# Antibody Fv variants against ribosomal protein uL22

The target is large ribosomal subunit protein uL22 from Chloroflexota: MPVRATGRQVGISPKRVRPLLRALQGRPVQAALNELRFQPGPTAEEVLSLLKSAAANAENNEQMDPTRLVVVSAYANQAVKIRRFRARSRGRVSRIARQASHITIVVDEQGD

The starting Fv, with heavy (HC) and light (LC) chains each numbered sequentially: VH: EVTLKESGPALVKPTQTLTLTCTFSGFSLSTVDVGVGWIRQPPGKALEWLANIWWEDSKYYNPSLKNRLTISKDTSKNQVVLTMTNMDPVDTATYYCARIDFGALDVWGQGTMVTVSS VL: DIQMTQSPSSLSASVGDRVTITCLASEDVGLNLAWYQQKPGKAPKLLIYAASRRASGVPSRFSGSGSGTDYTLTISSLQPEDFATYYCQQWEGTPWTFGGGTKVEIK

Backbone model:
Amino acid sequence: MPVRATGRQVGISPKRVRPLLRALQGRPVQAALNELRFQPGPTAEEVLSLLKSAAANAENNEQMDPTRLVVVSAYANQAVKIRRFRARSRGRVSRIARQASHITIVVDEQGD
Amino acid sequence: EVTLKESGPALVKPTQTLTLTCTFSGFSLSTVDVGVGWIRQPPGKALEWLANIWWEDSKYYNPSLKNRLTISKDTSKNQVVLTMTNMDPVDTATYYCARIDFGALDVWGQGTMVTVSS
Amino acid sequence: DIQMTQSPSSLSASVGDRVTITCLASEDVGLNLAWYQQKPGKAPKLLIYAASRRASGVPSRFSGSGSGTDYTLTISSLQPEDFATYYCQQWEGTPWTFGGGTKVEIK
Repeated sequence: MPVRATGRQVGISPKRVRPLLRALQGRPVQAALNELRFQPGPTAEEVLSLLKSAAANAENNEQMDPTRLVVVSAYANQAVKIRRFRARSRGRVSRIARQASHITIVVDEQGD
Repeated sequence: EVTLKESGPALVKPTQTLTLTCTFSGFSLSTVDVGVGWIRQPPGKALEWLANIWWEDSKYYNPSLKNRLTISKDTSKNQVVLTMTNMDPVDTATYYCARIDFGALDVWGQGTMVTVSS
Repeated sequence: DIQMTQSPSSLSASVGDRVTITCLASEDVGLNLAWYQQKPGKAPKLLIYAASRRASGVPSRFSGSGSGTDYTLTISSLQPEDFATYYCQQWEGTPWTFGGGTKVEIK
């Protein structure tokens, strides 16, 4: 039975996160974790955290062997935009809307 | 057991608004990463996705329908409602609701045939 | 929009034959692809999700493969109850889109 972790309202647009999610699909979880550890930036950090959570859920809740886990699916859905304020020169503040995602990573044991 | 059932009028006149209700049981639309989608199928033709609504109330619509669609839910009643404005004979189809779980449309209702004619 | 091109549009086969249906996506949809079976007068039924994983209760003669843009549904030994129309569907991007369908008829 597949196991998932979902990050709600992550402050990264679906367009920006999908290439990274696509790169994870079908890969052994341990290989994906090792690769993500060395990628800089907030997108990689959020995805790494979710992948760790999915793997932990699989091990702790379903007693799966962590060495046999693969990424079965990974996807992002657009969430409600996050409103932020941005400081501008000369003391001005402008309001901007940032896109956000619900990000889901699904894992299962290989051969299932 | 997870089930979904569509209800609404079988016959609608052109220009009228169609309202369809999906009533479901065996799952909650408050569960994370769960949603309900609406799909239609004109007689003898392929399936066409219409709209999704998710557990946290985000909504997605097929842009080809030019803002004719509105989707809403009532989690306490286990219902999802789709409205479609300005109906036309080309909208004659069977309309399905289905659960979205793990990204896929994993359980479908039986469908309801809607005919649009004068 | 991501277009899904299914082939063939119809086929005839005998019980016991191996049947292969293909689906071509206009863009990379990764593993975010499903296959559905629809019998006449009935609602679609999920067969395959995540490109290759069988849904609960689906016989092992059904298998899915592919990634990227090219996907295949295979029925290893066609049974009389497999008479249906089959649809692929991507859920990588909105709008969600279906292939045009493949009608499988028994000779």

All structures and effects described here are model predictions, and none has been tested experimentally.

## LC R53W

LC R53 rests against target V72 and forms a salt bridge with target D108. Can tryptophan take its place?

Predicted binding is greatly reduced relative to the start, and the Fv cannot be placed reliably. Tryptophan offers a broad packing surface, but the lost positive charge probably matters more.

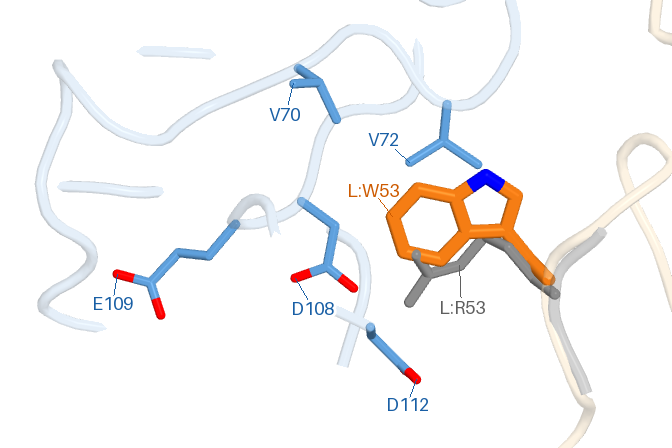
LC R53W, with the old side chain gray, the new one orange, and target residues including V72 and D108 blue. Only one of the repeated predictions is pictured each time, with dashes for its possible hydrogen bonds; the discussion ignores those that don't recur across predictions.

## LC R53S

What if a small, polar serine replaces the same arginine beside target V72 and D108?

This too is expected to reduce affinity sharply, and the pose is uncertain. With large and small replacements faring alike, the missing salt bridge is the likely cause.

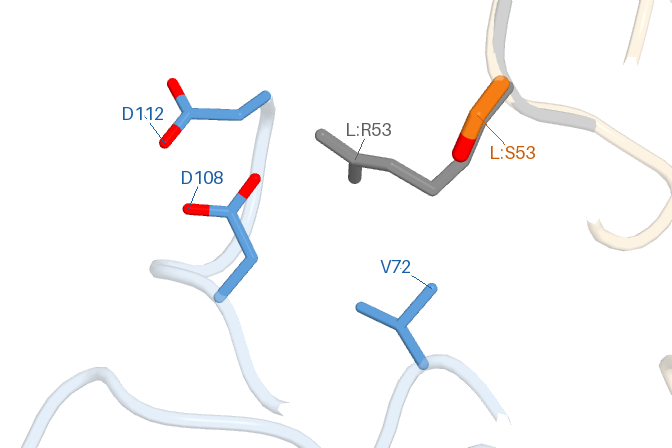
LC R53S, overlaid on the starting pose near target V72 and D108.

## HC S58H and LC E92Q

HC S58 only grazes target Q78, while LC E92 forms a salt bridge with target R22. How do histidine and glutamine fare here?

Predicted binding falls steeply, leaving no dependable pose. Glutamine keeps glutamate's shape without its charge, which could explain the loss, though the histidine may contribute.

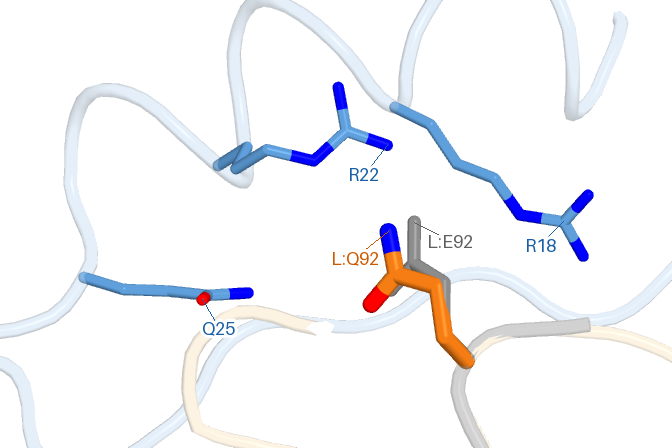
LC E92Q, overlaid on the starting pose near target R18, R22 and Q25.

## HC F102I

The ring of HC F102 lies against target P2, R4 and V106. Does isoleucine serve as well?

Predicted binding is reduced. Isoleucine still meets target P2 and V106 but misses R4. Nearby, HC D33 loses target Y75 and hydrogen-bonds to target T6, while HC V32 gains a backbone hydrogen bond to target R4. A smaller, branched side chain seems to cover this patch less fully.

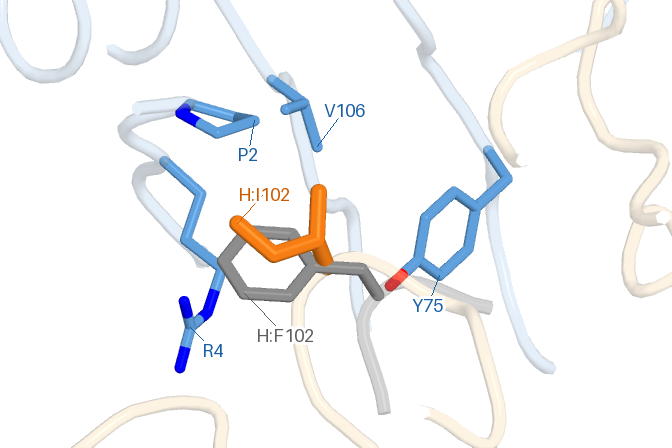
HC F102I among target P2, R4, Y75 and V106.

## LC L31K

LC L31 leans on target Q25 and hydrogen-bonds to it through its own backbone. What does lysine do here?

Predicted binding is essentially unchanged, so the start remains the current lead. Lysine only brushes target Q25 and G26, suggesting that leucine's contacts are not essential.

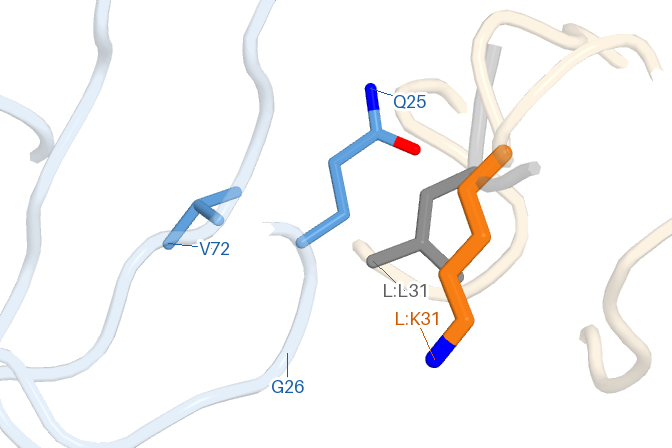
LC L31K beside target Q25, G26 and V72.

## HC Y60H and LC L31I

HC Y60 lies against target Q78 and hydrogen-bonds to its backbone, while LC L31 contacts target Q25. What follows when they become histidine and isoleucine?

The pair is expected to reduce affinity greatly, and no clear pose emerges. Since LC position 31 tolerates lysine, losing the tyrosine is the likelier cause, but neither change is tested alone.

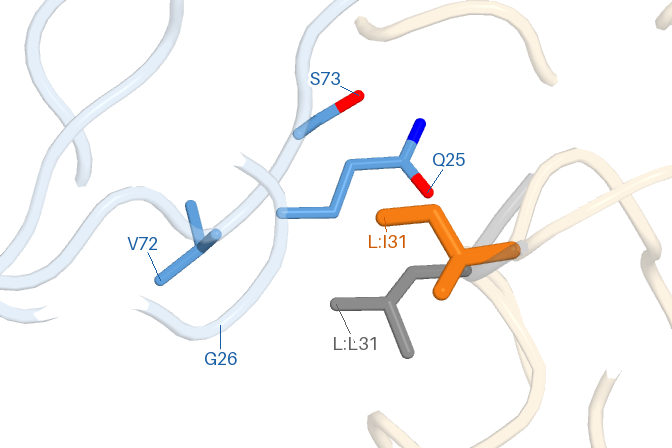
LC L31I near target Q25, G26, V72 and S73.

## HC F102E

Can glutamate stand in for HC F102 against target P2, R4 and V106?

Predicted binding is much reduced, with no trustworthy placement. Although glutamate could in principle pair with arginine, putting a charge against proline and valine is probably costly.

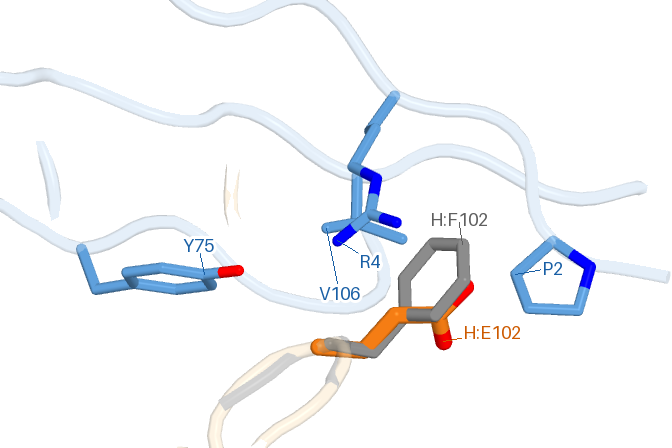
HC F102E, overlaid on the starting pose among target P2, R4 and V106.

## LC Y49L and LC E92V

Framework residue LC Y49 lightly contacts target P2, and LC E92 pairs with target R22. How does a design with leucine and valine compare?

Expected affinity drops far below that of the current lead, and the pose is unresolved. Valine cannot keep the salt bridge, a plausible cause that is not separated from the framework change.

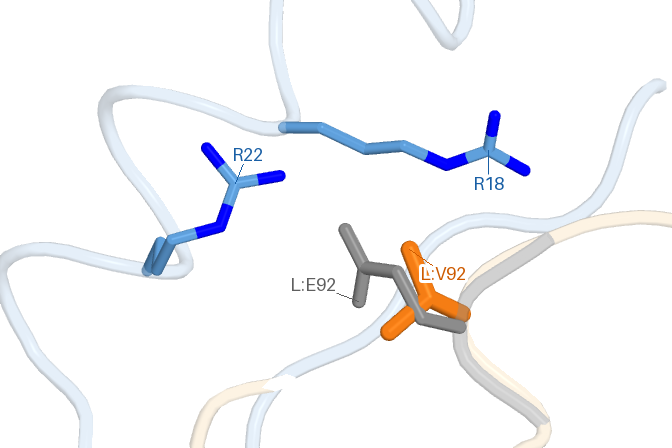
LC E92V, overlaid on the starting pose beside target R18 and R22.

## LC E92R

What happens when LC E92, the partner of target R22, becomes arginine?

Predicted binding is strongly reduced, and no reliable complex forms in the model. The reversal removes a salt bridge and probably adds repulsion from target R18 and R22.

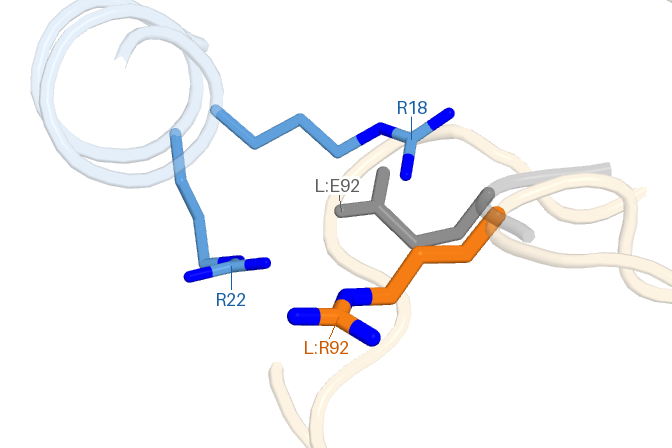
LC E92R, overlaid on the starting pose beside target R18 and R22.

## LC L31N and LC R53K

LC L31 touches target Q25, and LC R53 engages target V72 and D108. Can asparagine and lysine fill these roles?

The design is expected to reduce affinity, and its pose is doubtful. The loss is milder than with tryptophan or serine at LC position 53, perhaps because lysine keeps the charge. Either change could account for the deficit.

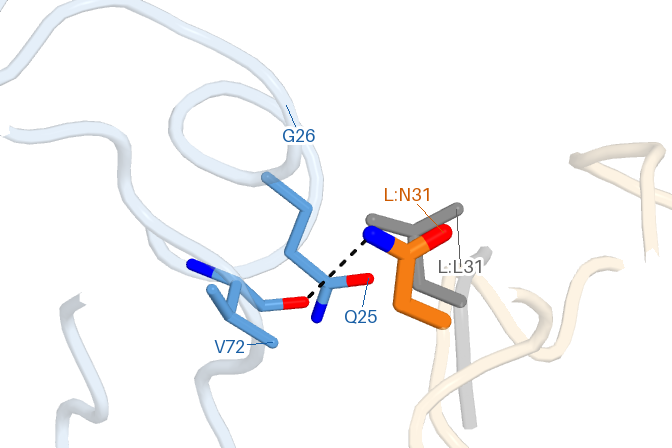
LC L31N near target Q25, G26 and V72.

## HC E56D and LC W96Y

HC E56 touches and hydrogen-bonds to target H102, whereas LC W96 has no steady target contact. What comes of aspartate and tyrosine here?

Predicted binding is improved, and both changes carry forward in the current lead. HC D56 keeps the contacts with target H102, and LC Y96 adds a hydrogen bond to target N77. Elsewhere, LC N32 hydrogen-bonds to the backbone of target A74, and LC E92 settles against target R22. The tyrosine hydroxyl may be responsible, but the design does not isolate it.

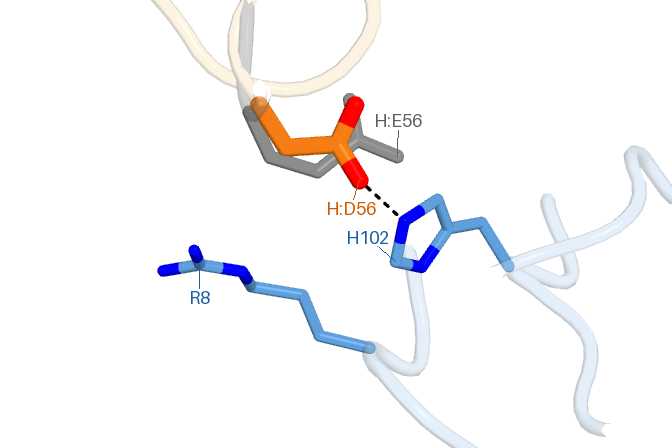
HC E56D beside target R8 and H102.

## HC G103K and LC R53W

HC G103 just reaches target Y75, while LC R53 meets target V72 and D108. How does the current lead respond to lysine and tryptophan?

Its predicted binding is heavily reduced, and the pose becomes unreliable. LC R53W was already damaging alone, so this design says little about the lysine.

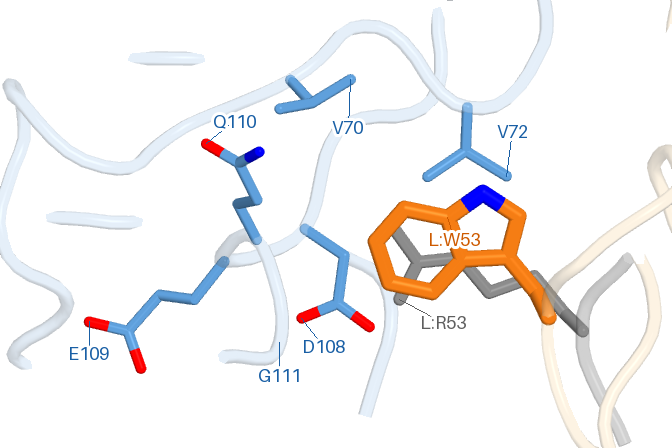
LC R53W near target V70, V72, D108 and E109.

## HC G103K

What does lysine alone do in place of HC G103, at the edge of target Y75?

It is expected to reduce affinity severely, with no convincing pose. Glycine has no side chain and allows unusual backbone angles, so lysine may crowd the interface or distort the loop.

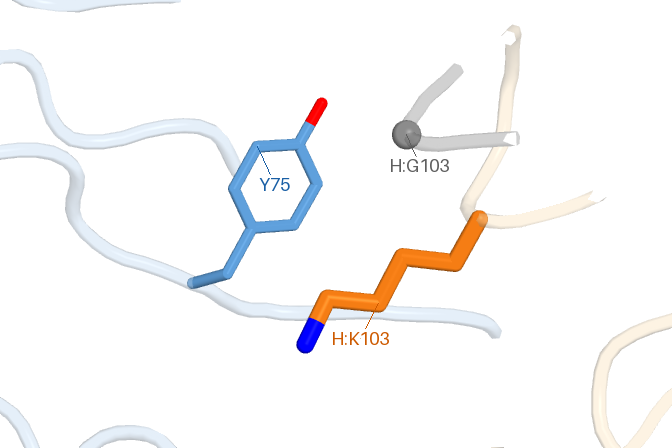
HC G103K beside target Y75.

## HC D56E and HC G103K

HC D56 hydrogen-bonds to target H102, and HC G103 skims target Y75. What if the first returns to glutamate while the second becomes lysine?

Predicted binding is again greatly reduced, and placement is uncertain. The lysine is probably enough to explain this, and the longer acid does not compensate.

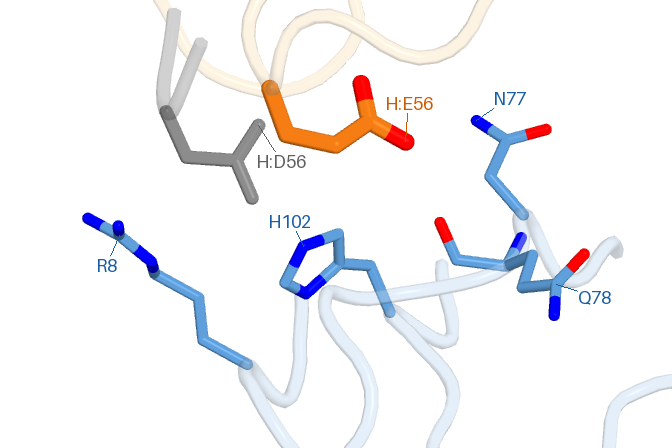
HC D56E near target R8, N77, Q78 and H102.

## HC W54P

HC W54 sits against target N77. What is the effect of proline here?

Predicted binding is greatly improved, and this design becomes the current lead. Proline makes no lasting target contact, while LC N32 gains packing against target Y75. These contacts do not explain so large a gain. Proline may favor a useful loop shape, or removing the bulky ring may let the Fv seat better.

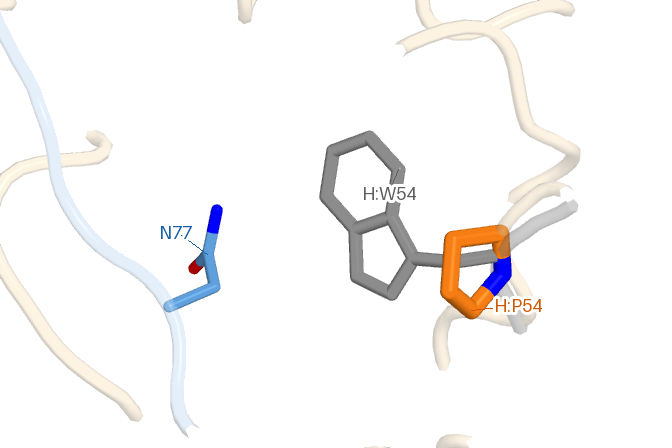
HC W54P beside target N77.

## HC W55D and HC F102V

HC W55 covers target T6, R8 and H102, and HC F102 covers target P2, R4 and V106. Can aspartate and valine replace these rings?

Together they are expected to reduce affinity substantially. HC D55 forms a salt bridge with target R8 but loses the packing, and HC V102 keeps only target V106. HC D33 loses its salt bridge to target R4, although HC V32 gains a backbone hydrogen bond there. The new polar contacts apparently cannot repay these losses, and the share of each change is unknown.

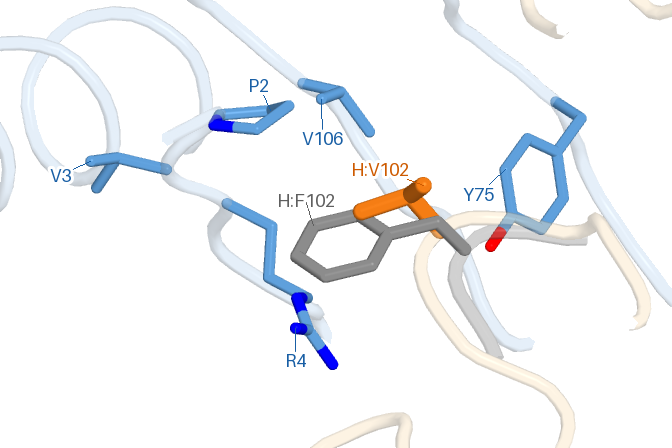
HC F102V among target P2, R4, Y75 and V106.

## What does this target want from a binder?

The best design overall carries HC W54P, HC E56D and LC W96Y. Its predicted binding is greatly improved over the start, and its interface is modelled with confidence.

Its sequence is: VH: EVTLKESGPALVKPTQTLTLTCTFSGFSLSTVDVGVGWIRQPPGKALEWLANIPWDDSKYYNPSLKNRLTISKDTSKNQVVLTMTNMDPVDTATYYCARIDFGALDVWGQGTMVTVSS VL: DIQMTQSPSSLSASVGDRVTITCLASEDVGLNLAWYQQKPGKAPKLLIYAASRRASGVPSRFSGSGSGTDYTLTISSLQPEDFATYYCQQWEGTPYTFGGGTKVEIK

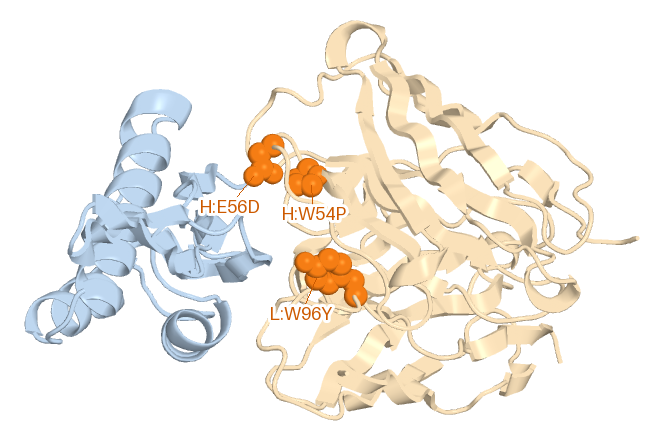
The final complex, with the target pale blue, the binder pale orange, and side chains that differ from the start as orange spheres.

The predictions favor matched charges. LC position 53 does best with arginine facing target D108, and LC position 92 with glutamate facing R22 on the target's helix. LC D28 also pairs with target R22, and HC D33 and HC D101 with target R4, though these acids are never varied.

Across the target's strands, the predictions favor aromatic side chains. The clearest case is HC F102 against target P2, R4 and V106. HC W55 near target H102 and HC Y60 at target Q78 also appear worth keeping, on evidence from paired changes. Around target Y75, LC W91 and LC N32 supply packing, and HC G103 makes a backbone hydrogen bond.

Bulk is not favored everywhere, since proline outranks tryptophan at HC position 54 without a steady contact of its own. HC D56 and LC Y96, which hydrogen-bond to target H102 and N77, are favored as a pair, while LC position 31 accepts leucine or lysine. The predictions argue against removing or reversing the charges at LC positions 53 and 92, shrinking or charging HC F102, and replacing HC G103 with a long, charged side chain.